# Fitting a nanobody to an ETS domain protein

Our target is a protein from a bilaterian animal that contains an ETS domain, a well-known DNA-binding fold. The site we are looking at is mostly helical, with contributions from strands and loops.

Here is the target: MPNQGSGQIQLWQFLLELLADAASNAHCIAWEGGSGEFKLVDPDEVARKWGERKSKPNMNYDKLSRALRYYYDKNIMTKVHGKRYAYKFDFQGLAQACQNSMNGGSEISSAVQSLTPYQNSTLGL

And here is the starting nanobody: QLQLVESGGGLVQAGGSMRLSCAASRNFKLYIMGWHRQAPGKQRELVAKILVEIIGYADSVKGRFTISRDNTKNTVYLQMNSLKVEDTAVYYCAAFSLRSSKRYWGQGTQVTVSS

Folding the sequences together gives this model.
């Protein structure tokens, strides 16, 4: 049986899945620093898990990090300068990426827009 | 399908406090959970949202309202303090799946703040 659904997951969604289960994944990825900041505690292990999820046994951190750099241009996340393997999610960029990963209609676009952070809000993170 | 059931609304005097609850029918770890409200004659507006550890508030409630969650009970809360008459509205729990981009709404709970 083909691997349904797992081939459609995006790297940013996968990283959030790992981070949402912090107890199980703290050995390789963890929230660290300010709001939305995380660190690849073991980048090679994160890349291995990603390769397993996508059925790509040649996945490694070099390829994963190139995909993360693409996210800078899309405002999904930024690199935390001065800290190795540290990144920060951008909540507004996440909402936009979710919209872009669906063949979105106007109804889906409205749903995602209504969930974006209020620009003048101070996040209580 | 994710089902959302709000509770905890009612009548409260200005300056008072109230806690709303939203029970989800299953785990919501990869959902943007949120509270929206619609006052009479106004458009529905975002009040607060939470994704994992990322939290946001509308300016009008910042410092007075706190969103939180309990993953073991599949429940999201909205603690509302220092309530104002302007907070009178129907409050809706909302969920947005990061996996499917589907949006789910509860039926809403009325909050009435009297002067």
């Amino acid at each position: 049986m083909p691997n349904q659904g797992s081939g459609q997951i995006q790297l940013w969604q996968f990283l959030l899945e790992l981070l949402a289960d912090a107890a199980s994944n703290a050995h390789c990825i963890a929230w660290e620093g300010g709001s939305g900041e995380f660190k690849l505690v073991d980048p090679d292990e994160v890349a291995r898990k990603w390769g397993e999820r996508k059925s790509k046994p040649n996945m490694n951190y070099d390829k994963l990090s190139r995909a993360l750099r693409y996210y800078y241009d899309k405002n999904i996340m930024t690199k935390v300068h001065g800290k190795r393997y540290a990144y920060k999610f951008d909540f507004q960029g996440l909402a936009q990426a979710c919209q872009n990963s669906m063949n979105g209609g106007s109804e889906i676009s409205s749903a995602v827009q209504s969930l974006t952070p209020y620009q003048n809000s101070t996040l209580g993170l | 399908q994710l089902q959302l059931v709000e509770s905890g609304g009612g009548l409260v005097q200005a300056g008072g406090s109230m806690r709303l609850s939203c029970a989800a029918s299953r785990n919501f770890k990869l959902y943007i959970m949120g509270w929206h409200r619609q006052a009479p004659g106004k458009q529905r507006e975002l009040v607060a949202k939470i994704l994992v550890e990322i939290i946001g508030y509308a300016d009008s409630v910042k410092g007075r309202f706190t969103i939180s969650r309990d993953n073991t009970k599949n429940t999201v809360y909205l603690q509302m303090n220092s309530l104002k008459v302007e907070d009178t509205a129907v409050y809706y729990c909302a969920a947005f799946s990061l996996r499917s981009s589907k949006r789910y709404w509860g039926q809403g709970t009325q909050v009435t703040v009297s002067s």

All structures and binding effects here are computed predictions, not measurements. Residues are numbered sequentially along each chain, without an antibody numbering scheme.

At the start, the binder's CDR1 rests against target L16, E17, A20 and F91, while CDR2 covers target A20, W31, G36 and F91. CDR3 reaches target W12, C98, M102 and A111, hydrogen-bonds to Q13 and forms a salt bridge with E17. We compare each variant with the best design so far, which we call the reference.

## 1. I54V

We begin in CDR2 with I54V, which is predicted to bind more weakly. Binder I54 lies against target G36 and F91, and with valine the binder has no reliable placement. Valine is just one carbon smaller, which suggests that reach matters here. The starting design remains the reference.

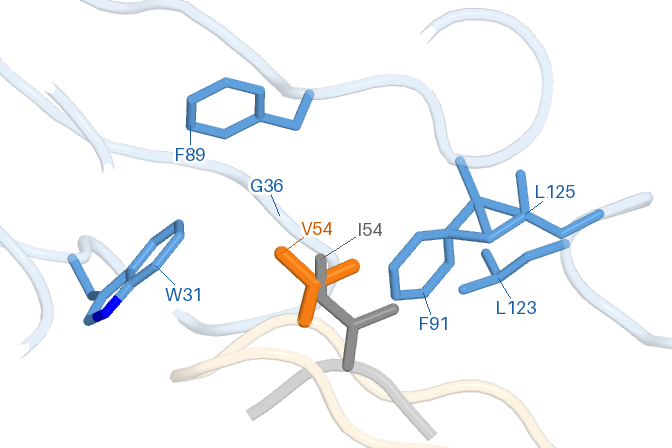
I54V is shown near target W31, G36, F89 and F91, with the old side chain gray, the new one orange and target residues blue. These views use one predicted model apiece and draw its polar contacts as dashes; a bond that most other predictions lack is treated as absent in the text.

## 2. G56E and S101G

Next, G56E in CDR2 is paired with S101G in CDR3, and predicted affinity rises. Binder G56 has no steady partner, whereas glutamate is long enough to lean on target F91. Binder S101 rests on target M102, and its glycine replacement only brushes C98, Q99 and M102.

The binder also shifts on the target. The added contact or a more flexible CDR3 could be responsible, but we cannot separate them. Both mutations enter the reference.

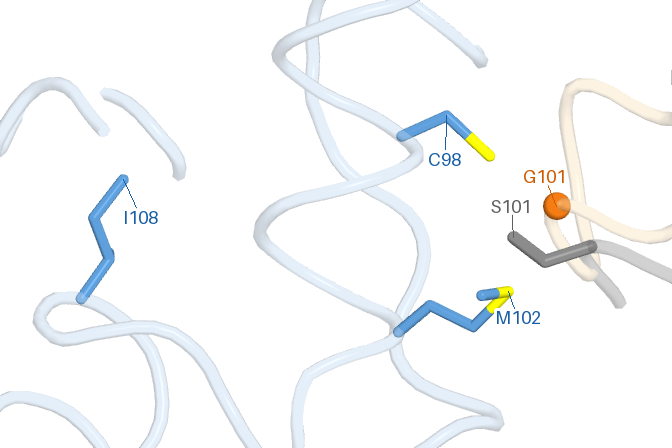
S101G is shown with target C98, M102 and I108.

## 3. F96L and S100T

With F96L and S100T, both in CDR3, the variant ranks about the same. Binder F96 spans target A95, C98 and Q99, while leucine keeps only C98. Position 100 grazes target C98 and M102 as either serine or threonine. The aromatic ring seems dispensable, but neither mutation is kept.

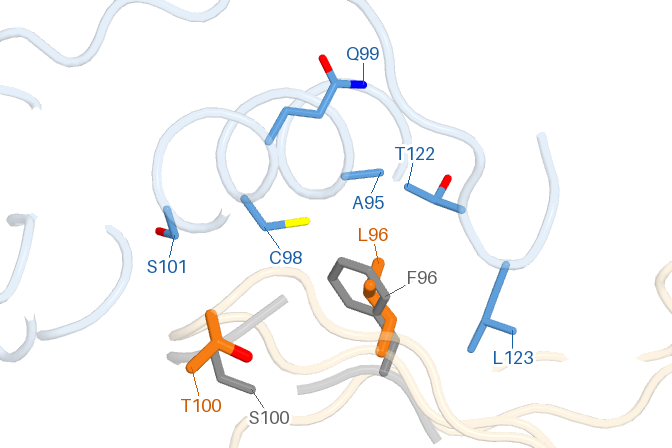
F96L and S100T are shown near target A95, C98, Q99 and S101.

## 4. L51Y and I55T

The CDR2 pair L51Y and I55T comes out far behind in the prediction. In the reference, binder L51 nestles against target L16 and F91, and the backbone of binder I55 hydrogen-bonds to target S35. The variant cannot be placed with confidence. A bulky tyrosine with a hydroxyl may fit poorly between hydrophobic neighbours, though threonine could contribute too. We keep neither.

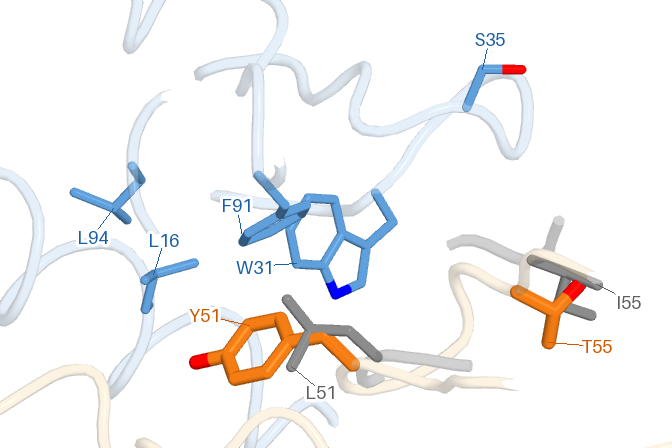
L51Y and I55T are shown with target L16, W31, S35, F91 and L94.

## 5. S100Y

S100Y in CDR3 ranks worse and is dropped. Serine sits at the edge of the interface, skimming target C98 and M102. Tyrosine, for all its size, only skims M102, and the binder changes position. Perhaps the ring disturbs the fit without finding a useful surface of its own.

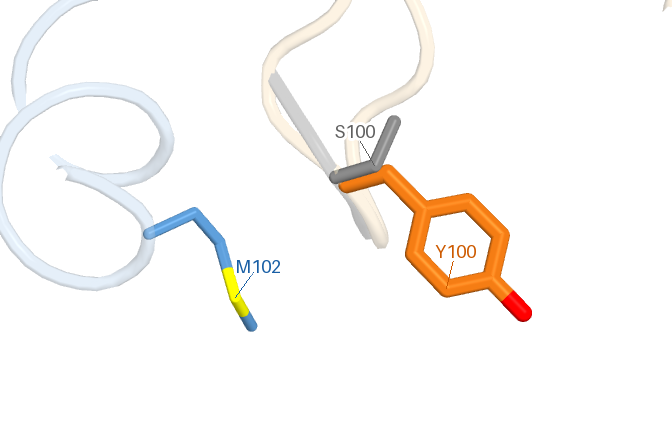
S100Y is shown beside target M102, with the old binder overlaid on the new pose.

## 6. F96L

Now we see F96L alone, and it is predicted to be harmless, with no clear gain. Leucine retains target A95 and C98 but gives up Q99. A smaller hydrophobic side chain apparently serves about as well as phenylalanine against this helix. The reference keeps F96.

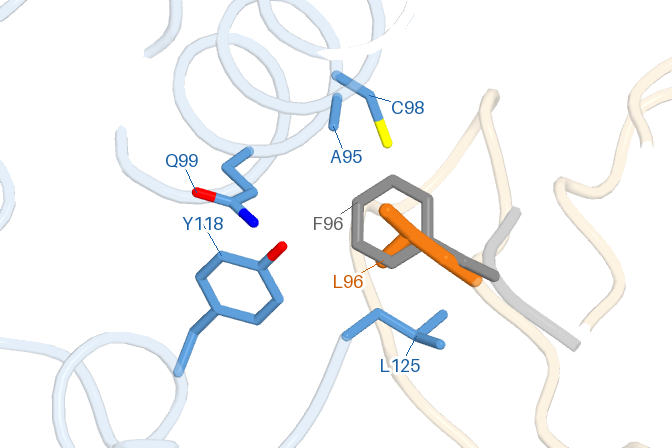
F96L is shown near target A95, C98 and Q99.

## 7. I55Y

I55Y in CDR2 leaves predicted affinity about level. The hydrogen bond to target S35 survives, as a backbone bond can, and tyrosine adds packing against that serine. Elsewhere, binder L30 loses contact with target E17, while binder R99 is no longer close to the similarly charged target R53. These gains and losses may cancel, and the mutation is not carried forward.

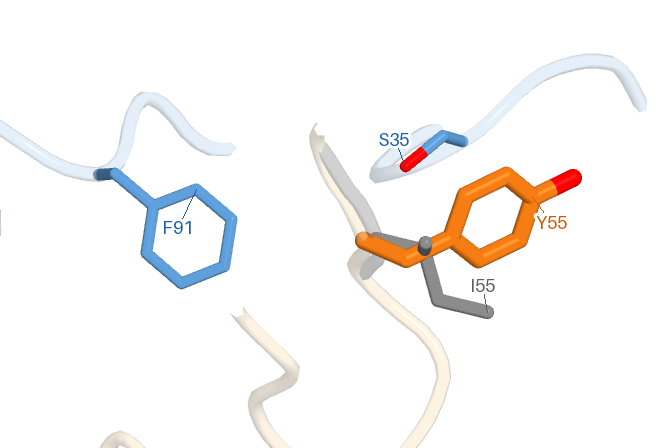
I55Y is shown with target S35 and F91, with the old binder overlaid on the new pose.

## 8. L51F

L51F is predicted to bind far more weakly. Leucine's fit against target L16 and F91 gives way to a complex with no dependable arrangement. Phenylalanine is hydrophobic too, so the likely difficulty is its size or flat shape. We stay with leucine.

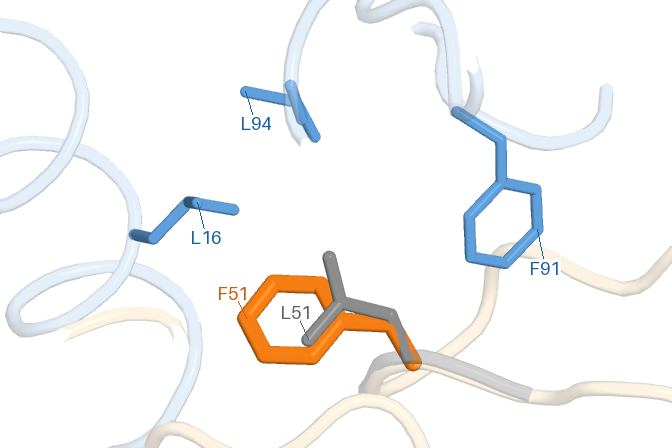
L51F is shown with target L16, F91 and L94, with the variant overlaid on the earlier pose.

## 9. L51A and S97Y

When L51A is combined with S97Y in CDR3, predicted affinity falls sharply. In the reference, L51 meets target L16 and F91, and S97 only grazes target C98. The variant's placement is too uncertain to read new contacts. Alanine may leave a hollow, tyrosine may crowd CDR3, or both may happen. The reference is unchanged.

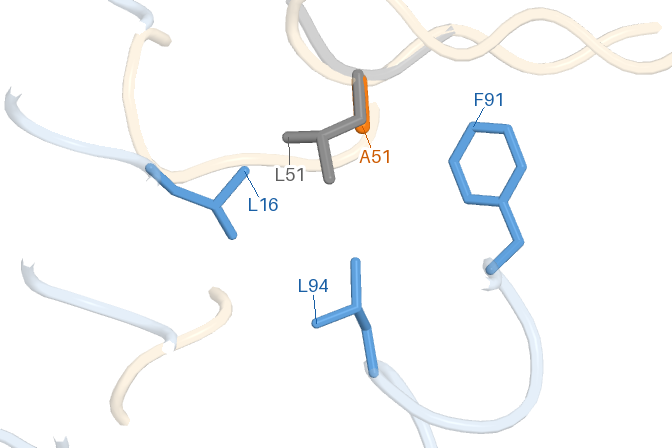
L51A is shown with target L16, F91 and L94, with the variant overlaid on the earlier pose.

## 10. L30R

We turn to CDR1, where L30R ranks far worse and is set aside. Binder L30 lies against target L16 and E17. You might expect arginine to pair with that glutamate, but no convincing arrangement emerges. A nearby opposite charge apparently does not make up for losing leucine's nonpolar packing.

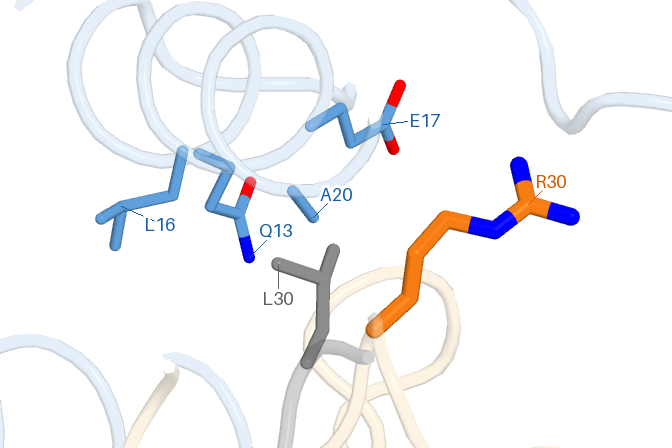
L30R is shown with target Q13, L16, E17 and A20.

## 11. L30H

At the same position, L30H is predicted to be very harmful. Where leucine rests on target L16 and E17, histidine leaves the binder without a settled position. Histidine is shorter than arginine and usually neutral, so length and charge are unlikely to be the whole story. L30 stays.

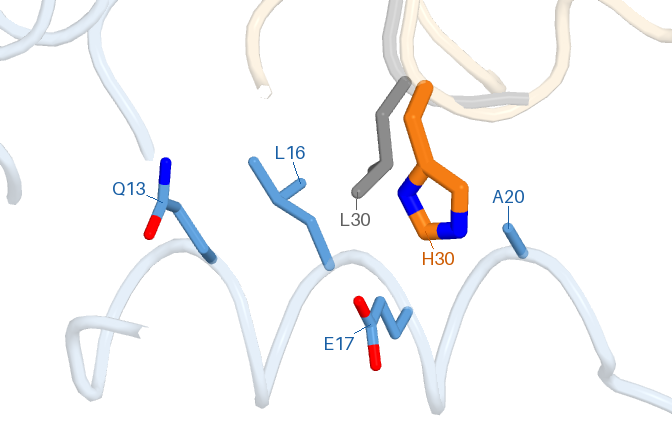
L30H is shown with target Q13, L16, E17 and A20, with the variant overlaid on the earlier pose.

## 12. I50L and F96R

I50L in CDR2 with F96R in CDR3 comes out ahead in the prediction. Position 50 makes only glancing contact with target F91, before and after. At position 96, arginine keeps target C98 and Q99 but loses A95.

Arginine can pack with its carbon stem while its charged tip stays in water, which may suit a spot beside a glutamine. Still, the contacts do not explain the gain, and neither mutation is tested alone. Both join the reference.

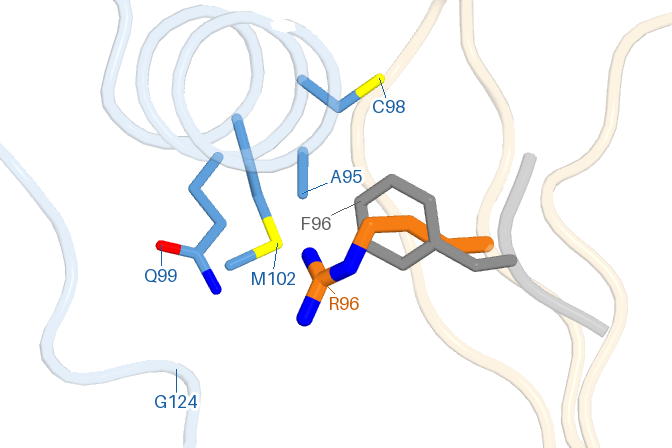
F96R is shown near target A95, C98, Q99 and M102.

## 13. I54V and I55V

The neighbouring mutations I54V and I55V rank far worse. Binder I54 touches target W31, G36, F89 and F91. Valine keeps W31 and G36 and picks up S35, but loses both phenylalanines. Position 55 loses its backbone hydrogen bond to target S35. Farther away, binder I32 parts from target A95, and binder L98 from target C98.

Since I54V alone ranks worse in the starting design, its shorter reach probably explains part of this. Neither mutation is kept.

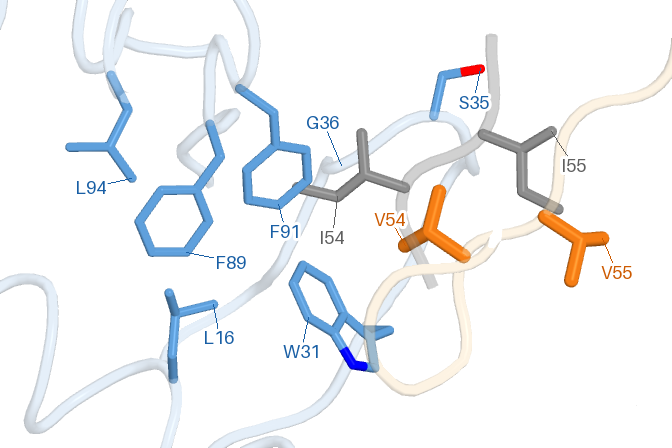
I54V and I55V are shown near target W31, S35, G36, F89 and F91.

## 14. L30T

Back in CDR1, L30T is predicted to bind much more weakly. In the current reference, leucine lies against target E17, and with threonine the binder's position is uncertain. Arginine, histidine and threonine differ widely in shape, yet all are more polar than leucine, which suggests a need for nonpolar packing here. We retain L30.

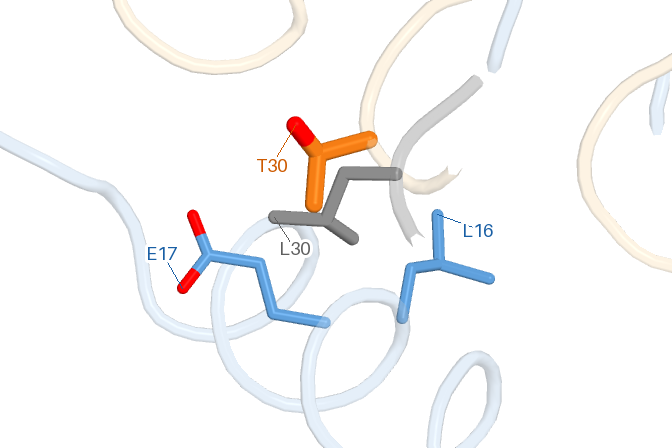
L30T is shown with target L16 and E17.

## 15. L98F

L98F in CDR3 comes out about even in the prediction. Both residues contact target W12 and make a backbone hydrogen bond to Q13. Phenylalanine trades target C98 for packing against Q13, L16 and E17, and binder R99 also gains contact with Q13.

However, binder I32 loses target A95, and binder I55 loses its hydrogen bond to target S35. The ring seems to redistribute contact without improving the overall fit, and the reference keeps leucine.

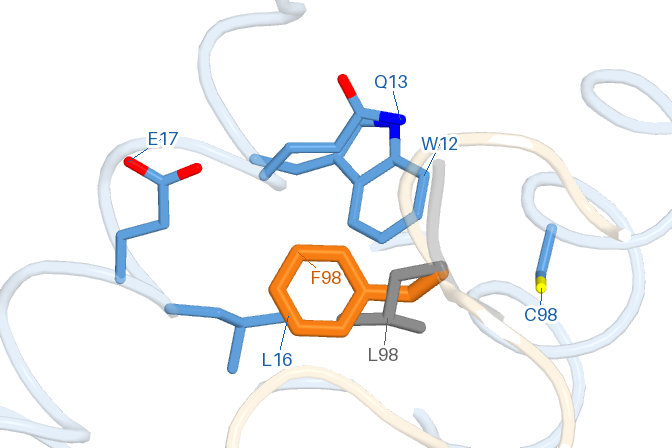
L98F is shown with target W12, Q13, L16, E17 and C98.

## 16. V52L

V52L in CDR2 is predicted to bind more tightly. Valine contacts target A20 and W31, and leucine keeps both while extending to L16. Binder K29 gains a hydrogen bond to the backbone of target A20, and binder L98 also reaches target L16, although the bond from binder I55 to target S35 is lost. Fuller coverage of this hydrophobic patch plausibly outweighs that loss. This variant becomes the reference.

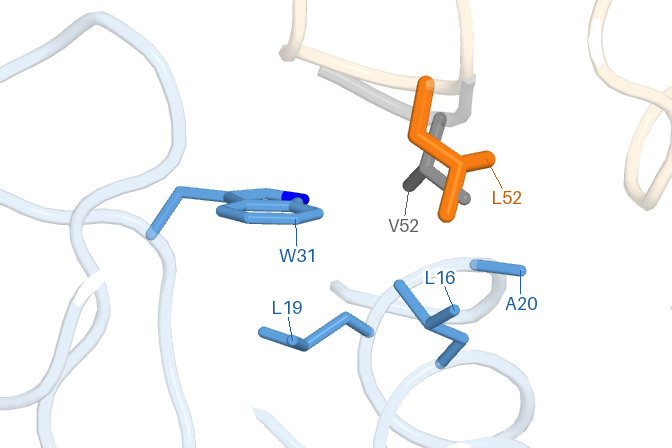
V52L is shown with target L16, L19, A20 and W31.

## 17. I54M

I54M, also in CDR2, is predicted to be helpful. Like isoleucine, methionine contacts target G36, F89 and F91, but it exchanges W31 for L94. Its longer, unbranched chain may reach farther among these hydrophobic residues, consistent with the shorter valine ranking worse. The mutation is kept.

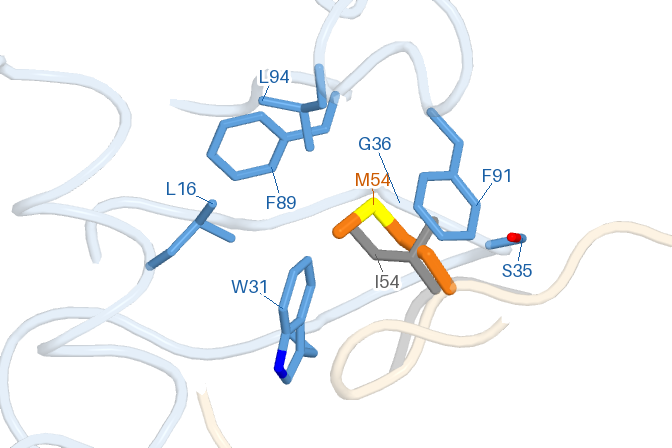
I54M is shown near target W31, G36, F89, F91 and L94.

## What this target wants from a binder

The best design overall carries I50L, V52L, I54M, G56E, F96R and S101G. It ranks far better than the start, and its interface is predicted with confidence.

Here is its sequence: QLQLVESGGGLVQAGGSMRLSCAASRNFKLYIMGWHRQAPGKQRELVAKLLLEMIEYADSVKGRFTISRDNTKNTVYLQMNSLKVEDTAVYYCAARSLRSGKRYWGQGTQVTVSS

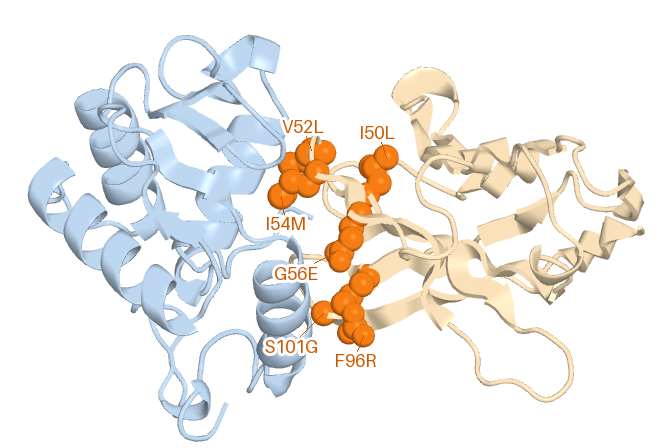
The whole final complex is shown with the target pale blue, the binder pale orange and the side chains that differ from the start as orange spheres.

The predictions favor well-fitted aliphatic side chains against the target's hydrophobic surface. CDR2 supplies much of this, with L51 against target F91, L52 against L16, A20 and W31, and M54 against G36, F89, F91 and L94. Extra reach is favored at binder positions 52 and 54, where single mutations isolate the benefit. In CDR1, leucine is favored at position 30, against target E17 and A20.

Around that core, binder I32, K49 and E56 gather at target F91, binder E53 meets target W31, and binder K29 and L98 hydrogen-bond to target A20 and Q13, respectively. CDR3 looks more tolerant, accepting leucine or phenylalanine at positions 96 and 98. Binder L50, E56, R96 and G101 are favored only as members of the pairs in which they appear.

Finally, the predictions argue against polar replacements at binder position 30, aromatic rings or possibly a very small residue at 51, shortening 54 to valine, and tyrosine at 100. They favor keeping leucine at 30 and 51 and modestly lengthening the side chains that have more hydrophobic surface within reach.